A nanobody against a putative restriction endonuclease domain from Synechococcales

The surface this nanobody covers is a largely hydrophobic patch of β-strands, bordered by charged residues and by the target's N-terminal loop. The target is a putative restriction endonuclease domain-containing protein from Synechococcales, possibly just one domain of it. The structures are models, so every effect on binding described here is a prediction rather than a measurement.

Target sequence: MFDSSTGFRLPDGSVLSPDASLVSQQRWETLSTQERRSFVPLCPDLVVELASPSDEGPRGLTALRRKMAVYQANGARLGWLLLPDECAVEVWPASGEPQRLEQLEWLEAGSEFPGLRLELAEIWAG

Starting nanobody: QVQLQESGGGLVQAGGSLRLSCAASGNPHASENIGWYRQAPGKEREFVAAILLGIIKLYADSVKGRFTISRDNAKNTVYLQMNSLKPEDTAVYYCASLLNGYWGQGTQVTVSS

This is the structural model for those sequences.
Amino acid sequence: MFDSSTGFRLPDGSVLSPDASLVSQQRWETLSTQERRSFVPLCPDLVVELASPSDEGPRGLTALRRKMAVYQANGARLGWLLLPDECAVEVWPASGEPQRLEQLEWLEAGSEFPGLRLELAEIWAG
Amino acid sequence: QVQLQESGGGLVQAGGSLRLSCAASGNPHASENIGWYRQAPGKEREFVAAILLGIIKLYADSVKGRFTISRDNAKNTVYLQMNSLKPEDTAVYYCASLLNGYWGQGTQVTVSS
């Protein structure tokens, strides 16, 4: 289930809202009506953050990377930090160091989300 | 309340093309977060393509390079251009609002060999 603007209460107690997220239908269906109406008490399987012009300074990017690290530490299986001004994406795996990829037209989600691809070219054009 | 209406389905020979439309109403931003899904008889509904935040485009690997999702903001409409169609693409195609879980009624696509 893809979603936008949903707030999540993560296992460590923090509350974050990614620009976009994916939660499996199975996990989504385990939530009560009350949990779905408030901050959702789980970490998304995939998180996406799109850097805005106001995020482009070092302090803004540092804050976004901290947010990505919080998702990773709380069980996100994959994270994409999209950096349009740099034509770059940071791929945050389930564990370990993020990988920076530049000038890609497409990005595969990998084994965690087989058969899912992100088109990047239009994002770079903007 | 968002409402979605699919159109553009039909019968086409393998190798042909169709363009599906998902017209959104009730919210002028509804077309910014739309997914396309499909369900063949006896199969589970599967993801096809999505647009998020109006600009982030995602595709199932099985349709990458053949299908293109696009958006006309002025018409609050999302399109799915389907090229090089195969019999395996035969299904009912649904669009869905990814913000609030509303689904359209579906449009049938049938690809004959």

Numbering is sequential along each chain and follows no antibody scheme. At the outset, CDR2 runs along a target strand, with binder Lys57 and Tyr59 making backbone hydrogen bonds to target Glu119 and Arg117. All mutations are in the binder, and each variant is built on the best design so far.

Put simply, p.Ile56Ala is predicted to make this binder stick to the target less tightly. Ile56, in CDR2, packs against target Leu82, whereas the alanine variant has no reliable placement on the target. A methyl group is probably too short to reach this hydrophobic surface, so isoleucine stays.

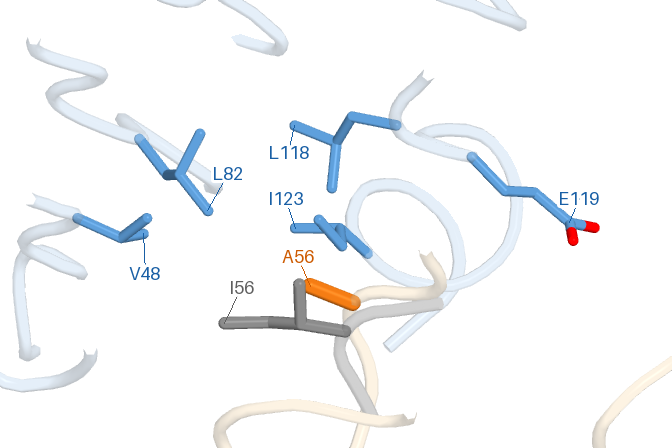
Close-up of p.Ile56Ala with target Val48, Leu82 and Ile123, showing the old side chain in gray, the new one in orange and target residues in blue. Only one of the repeated predictions is pictured each time, with dashes for its possible hydrogen bonds; only those that persist from model to model count as bonds in the text.

The p.Ile55Tyr variant's affinity is estimated to be lower than that of the best design so far, still the starting nanobody. Ile55 in CDR2 only grazes target Leu50 and Ile123, yet with tyrosine the docking becomes uncertain. A broad, rigid ring may be hard to accommodate here.

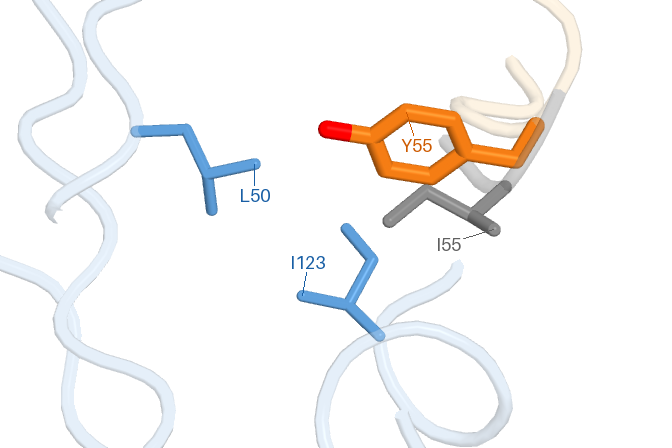
Close-up of p.Ile55Tyr with target Leu50 and Ile123.

Variant p.Leu58Phe is predicted to be affinity-lowering. Leu58 of CDR2 nestles among target Phe2, Trp80, Leu116 and Leu118, and the phenylalanine version finds no convincing binding mode. Both side chains are hydrophobic, which suggests that the pocket is selective for size and shape.

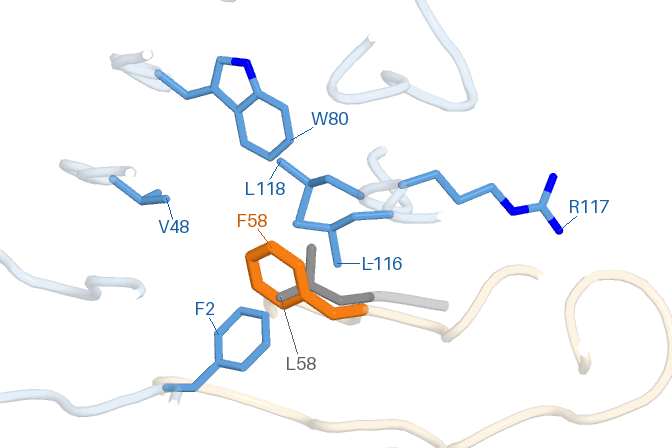
Close-up of p.Leu58Phe with target Phe2, Trp80, Leu116 and Leu118.

Per the model, binding after p.Asn33Asp/p.Ile55Lys/p.Leu99Arg moves upward. In CDR1, Asn33 only brushes target Ser4, while Asp33 packs against it and forms a hydrogen bond. Lys55 rests on target Leu50, presumably through its aliphatic stem, and neighboring Ile56 gains contact with target Leu50 and Ile123. In CDR3, Arg99 trades leucine's packing on Ser4 for glancing contact with target Asp3, Ser4 and Ser5. The credit cannot be divided, and all three mutations are carried forward.

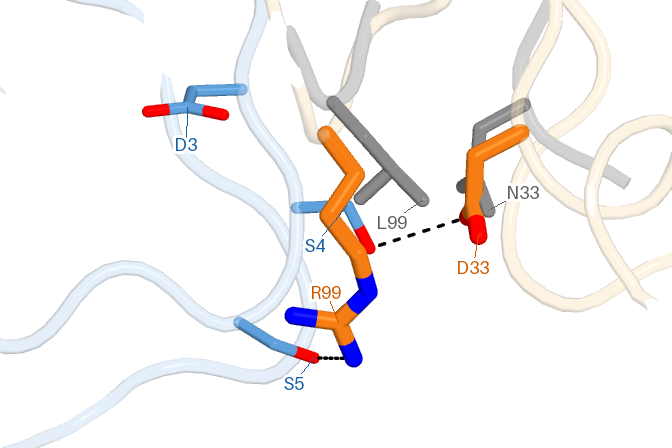
Close-up of p.Asn33Asp and p.Leu99Arg with target Asp3, Ser4 and Ser5.

With p.Tyr59Phe, the binder is expected to stick about as tightly as before. Phenylalanine keeps tyrosine's packing on target Trp106 and Glu119 and its backbone hydrogen bond to Arg117. The hydroxyl therefore seems dispensable, but removing it brings no advantage and Tyr59 is retained.

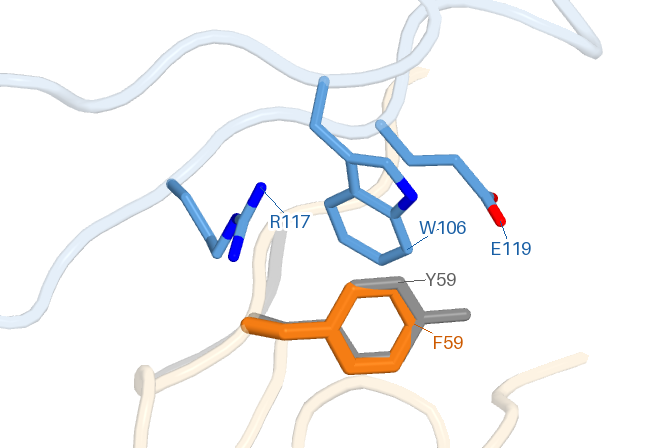
Close-up of p.Tyr59Phe with target Trp106, Arg117 and Glu119.

The affinity of p.Leu52Ile/p.Tyr59Trp/p.Leu98Tyr is estimated to be far below that of the best design so far. Beforehand, Leu52 in CDR2 lies on target Ala20, Tyr59 on Trp106 and Glu119, and Leu98 in CDR3 on Phe2. Afterward, the model cannot settle on a complex. Altered branching or added bulk could spoil the fit, but no single mutation can be blamed.

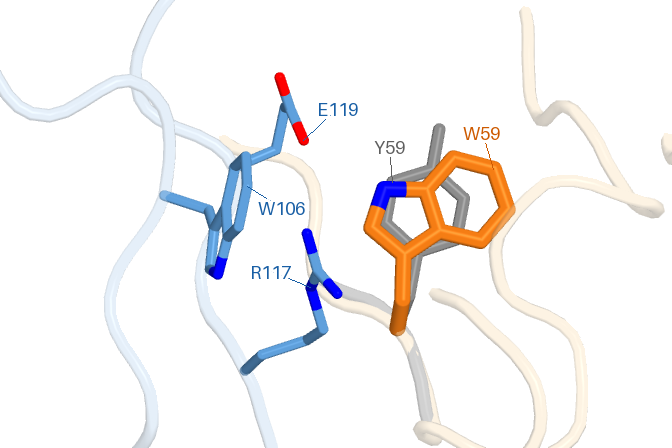
Close-up of p.Tyr59Trp with target Trp106, Arg117 and Glu119.

Variant p.His29Ser comes out as affinity-enhancing in the prediction. Neither histidine nor serine at this CDR1 position makes lasting contact with the target, so the contacts do not explain the gain. An effect on the loop's own conformation is possible. Ser29 joins the best design so far.

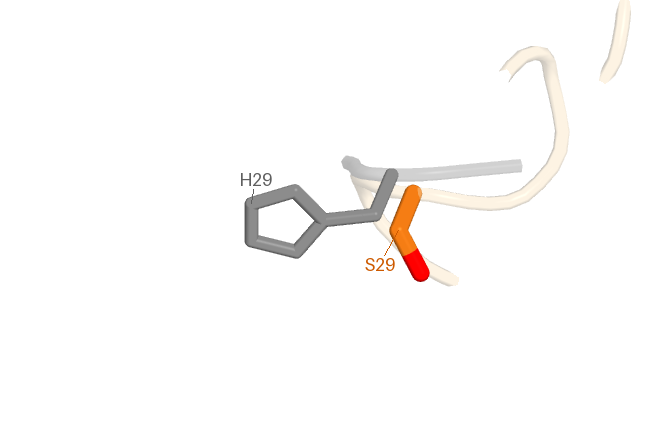
Close-up of p.His29Ser, with no target residue near enough to be drawn.

Modeled binding after p.Leu58Asp/p.Tyr59Thr/p.Arg99Tyr moves sharply downward. The variant gives up Leu58 in its hydrophobic pocket, the Tyr59 ring on target Trp106 and Arg99 against target Ser4, and it has no dependable docked position. Burying a carboxylate beside target Trp80 and Leu118 is likely to be costly, although the three effects cannot be separated.

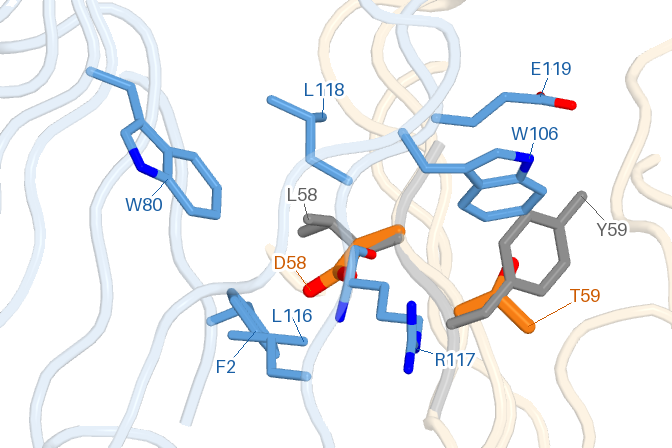
Close-up of p.Leu58Asp and p.Tyr59Thr, laid onto the earlier design's pose, with target Phe2, Trp80, Trp106, Leu116 and Leu118.

In short, p.Tyr59Glu is predicted to make the binder stick much less tightly. Glutamate could in principle keep the backbone hydrogen bond to target Arg117, but no well-defined complex emerges. It lacks a ring to lay against Trp106 and would bring negative charge near Glu119. Taken with the phenylalanine result, this points to the ring as the useful feature.

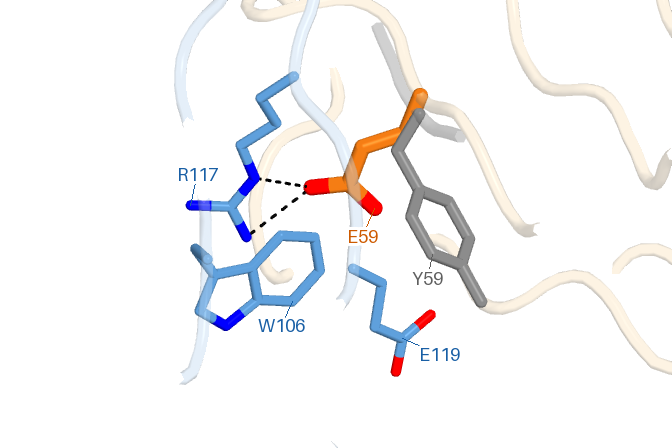
Close-up of p.Tyr59Glu with target Trp106, Arg117 and Glu119.

The p.Gly35Ala variant's estimated affinity is higher than that of the best design so far. Position 35, at the end of CDR1, has no persistent target contact with either residue, but framework Arg45 now packs on target Met1. The added methyl may steady the binder face that receives the target's N-terminus. Ala35 is kept.

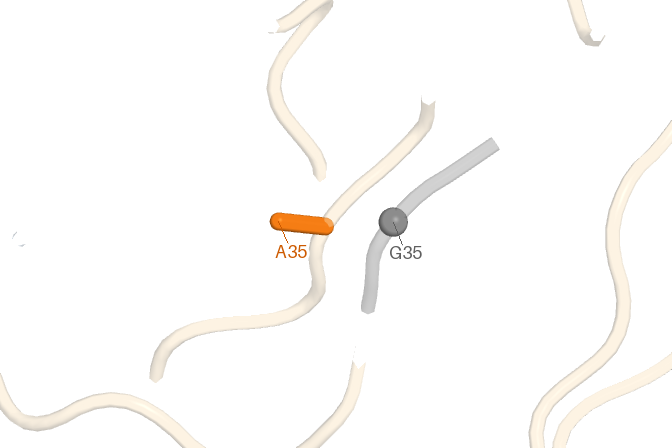
Close-up of p.Gly35Ala, with no target residue within drawing range.

Variant p.Leu53Ala is classed by the model as affinity-enhancing. By this stage Leu53 in CDR2 only skims target Asp19 and Leu50. Alanine keeps the light touch on Asp19, and binder Ile56 gains packing on target Val48. Trimming a little-used side chain may let the loop seat better, and Ala53 is carried forward.

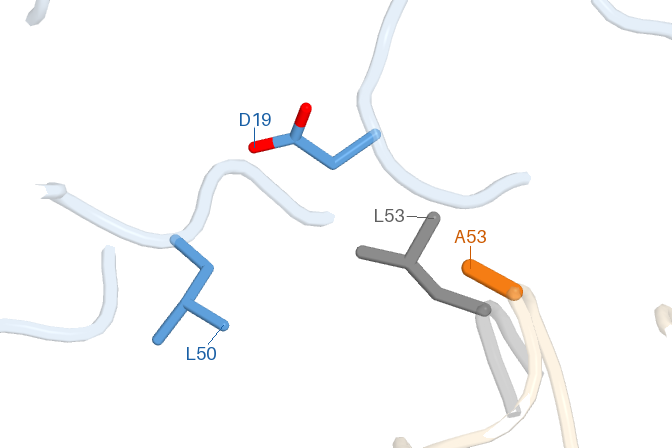
Close-up of p.Leu53Ala with target Asp19 and Leu50.

Per the model, binding after p.Arg99Ile drops steeply. Arg99 now lies along target Ser4 and Thr6, whereas isoleucine packs on Asp3. Framework Tyr37 and Arg45 also lose target Met1, and Tyr37 loses its hydrogen bond to the Phe2 backbone. A short, branched hydrophobe seems to suit this polar loop poorly, unsettling the whole N-terminus.

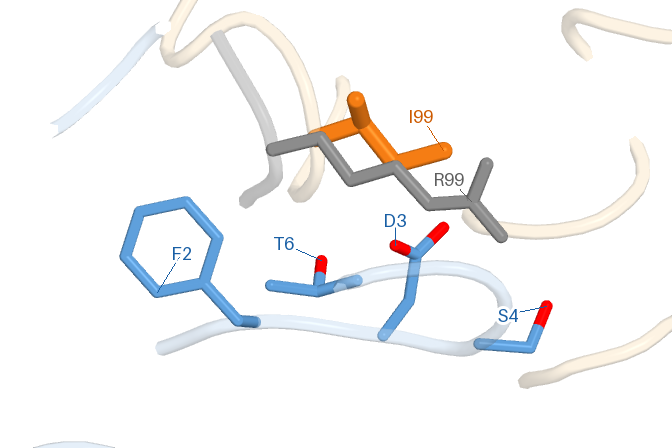
Close-up of p.Arg99Ile with target Phe2, Asp3, Ser4 and Thr6.

On its own, p.Arg99Tyr is expected to make the binder stick less tightly. The ring packs on target Ser5 and Trp28 instead of Ser4 and Thr6, while binder Arg45 loses target Met1 and binder Leu98 loses target Asp3. The new contacts apparently fail to repay the looser hold on the N-terminus.

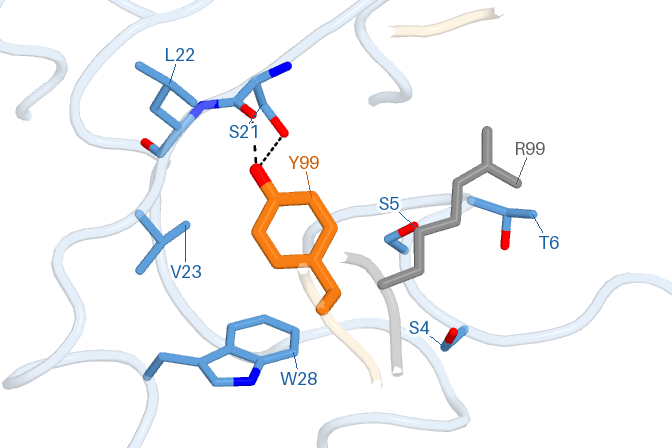
Close-up of p.Arg99Tyr with target Ser4, Ser5, Thr6 and Trp28.

The p.Leu58Ile variant's affinity is estimated to be much lower than that of the best design so far. Leucine packs on target Trp80, Leu116 and Leu118, but its isomer packs only on Phe2. Binder Leu52 gains packing on target Phe2 and Lys57 on Glu122, yet Tyr37 and Arg45 release the N-terminus. Branching closer to the backbone probably keeps isoleucine from filling the pocket.

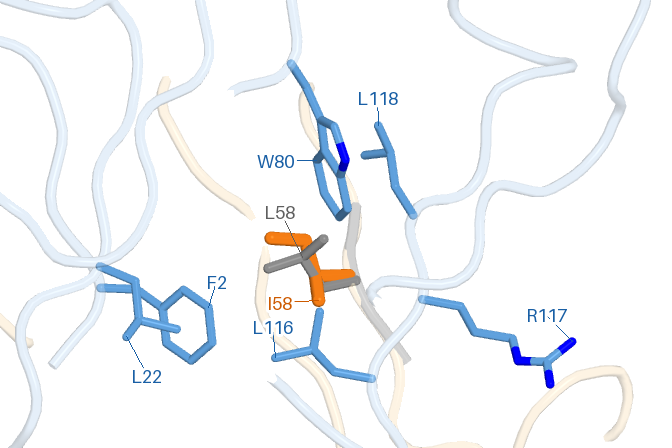
Close-up of p.Leu58Ile with target Phe2, Trp80, Leu116 and Leu118.

Variant p.Ile56Glu is predicted to be strongly affinity-lowering. Ile56 sits against target Val48, and with glutamate the binder's position becomes unclear. A charge would be poorly compensated on that nonpolar surface. Together with the alanine result, this suggests a need for a sizeable hydrophobic side chain.

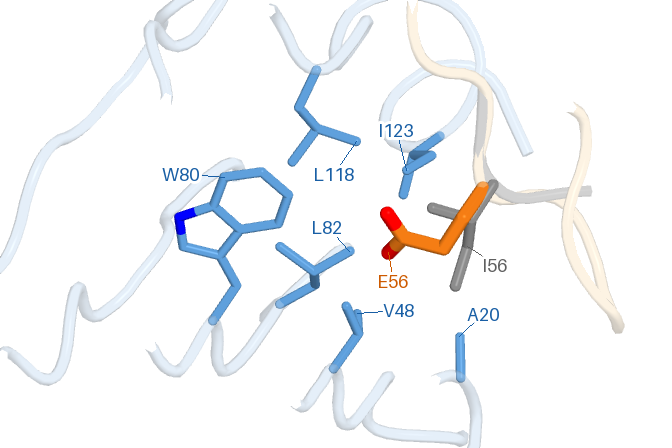
Close-up of p.Ile56Glu, laid onto the earlier design's pose, with target Val48, Trp80, Leu82 and Ile123.

Computed binding after p.Arg99Lys moves neither clearly up nor down. Lysine keeps the packing on target Ser4 and exchanges Thr6 for Ser5. A long, flexible, positively charged side chain seems to be enough here, with no special need for the guanidinium group. Arg99 stays.

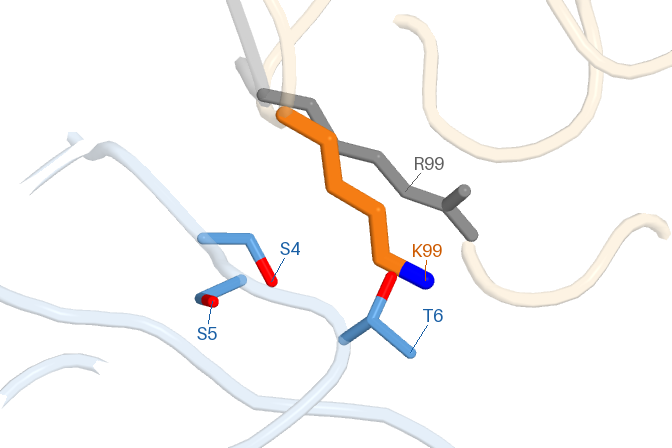
Close-up of p.Arg99Lys with target Ser4, Ser5 and Thr6.

Put simply, p.Asp33Leu/p.Leu52Arg/p.Tyr59Glu is predicted to weaken the binder's grip greatly. It replaces Asp33 near target Ser4, Leu52 on target Ala20 and Leu22, and Tyr59 on target Trp106, leaving no trustworthy docked structure. Since p.Tyr59Glu alone gives a large predicted loss, this says little about the other two mutations.

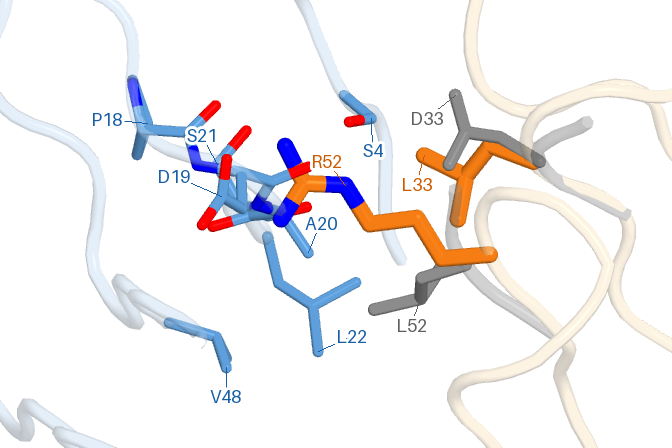
Close-up of p.Asp33Leu and p.Leu52Arg, laid onto the earlier design's pose, with target Ser4, Ala20 and Leu22.

The p.Asp33Gly variant's estimated affinity falls far short of the best design so far. Asp33 by now makes only marginal contact with target Ser4, and glycine makes no steady contact. Binder Lys57 gains packing on target Glu122, but Tyr37 and Arg45 again let go of the N-terminus. The lost Ser4 contact seems too slight to explain this, and glycine's flexibility may disturb the neighboring binder surface.

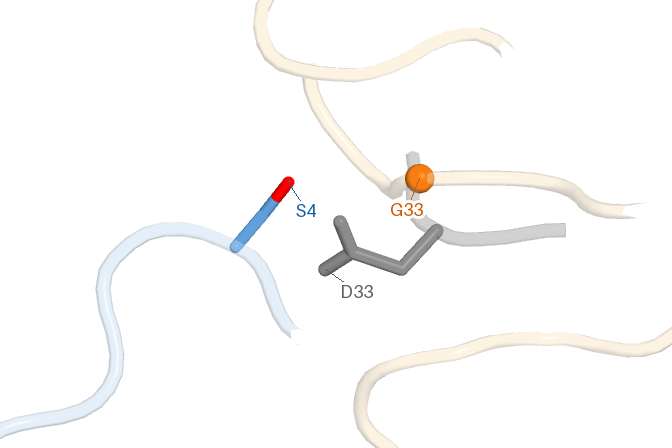
Close-up of p.Asp33Gly with target Ser4.

The best design overall carries p.His29Ser/p.Asn33Asp/p.Gly35Ala/p.Leu53Ala/p.Ile55Lys/p.Leu99Arg. Its interface is confidently modeled, and it is predicted to bind far better than the starting nanobody.

Final sequence: QVQLQESGGGLVQAGGSLRLSCAASGNPSASEDIAWYRQAPGKEREFVAAILAGKIKLYADSVKGRFTISRDNAKNTVYLQMNSLKPEDTAVYYCASLRNGYWGQGTQVTVSS

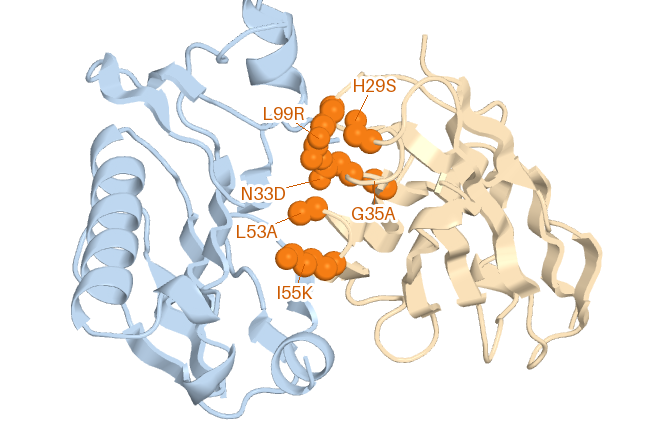
The whole final complex, with the target in pale blue, the binder in pale orange and side chains that differ from the start as orange spheres.

The predictions favor a CDR2 that pairs backbone to backbone with target Arg117 and Glu119, flanked by salt bridges from binder Lys57 to target Glu122 and binder Asp61 to target Arg117. On that footing, they favor leucine at 58 for the pocket of Trp80, Leu116 and Leu118, isoleucine at 56 against Val48, and tyrosine or phenylalanine at 59 against Trp106. Leu52 and Lys55 extend the packing to target Ala20, Leu22 and Leu50.

They also favor a firm hold on the target's N-terminus, with binder Tyr37, Arg45 and Trp103 around Met1, Phe47 on Phe2, Leu98 paired with the Ser4 backbone, arginine or lysine at 99, and aspartate at 33. Small residues are preferred at 29, 35 and 53, probably for indirect reasons. The models argue against acidic residues at 56 and 59, alanine at 56, tyrosine at 55, phenylalanine or isoleucine at 58, isoleucine or tyrosine at 99, and glycine at 33.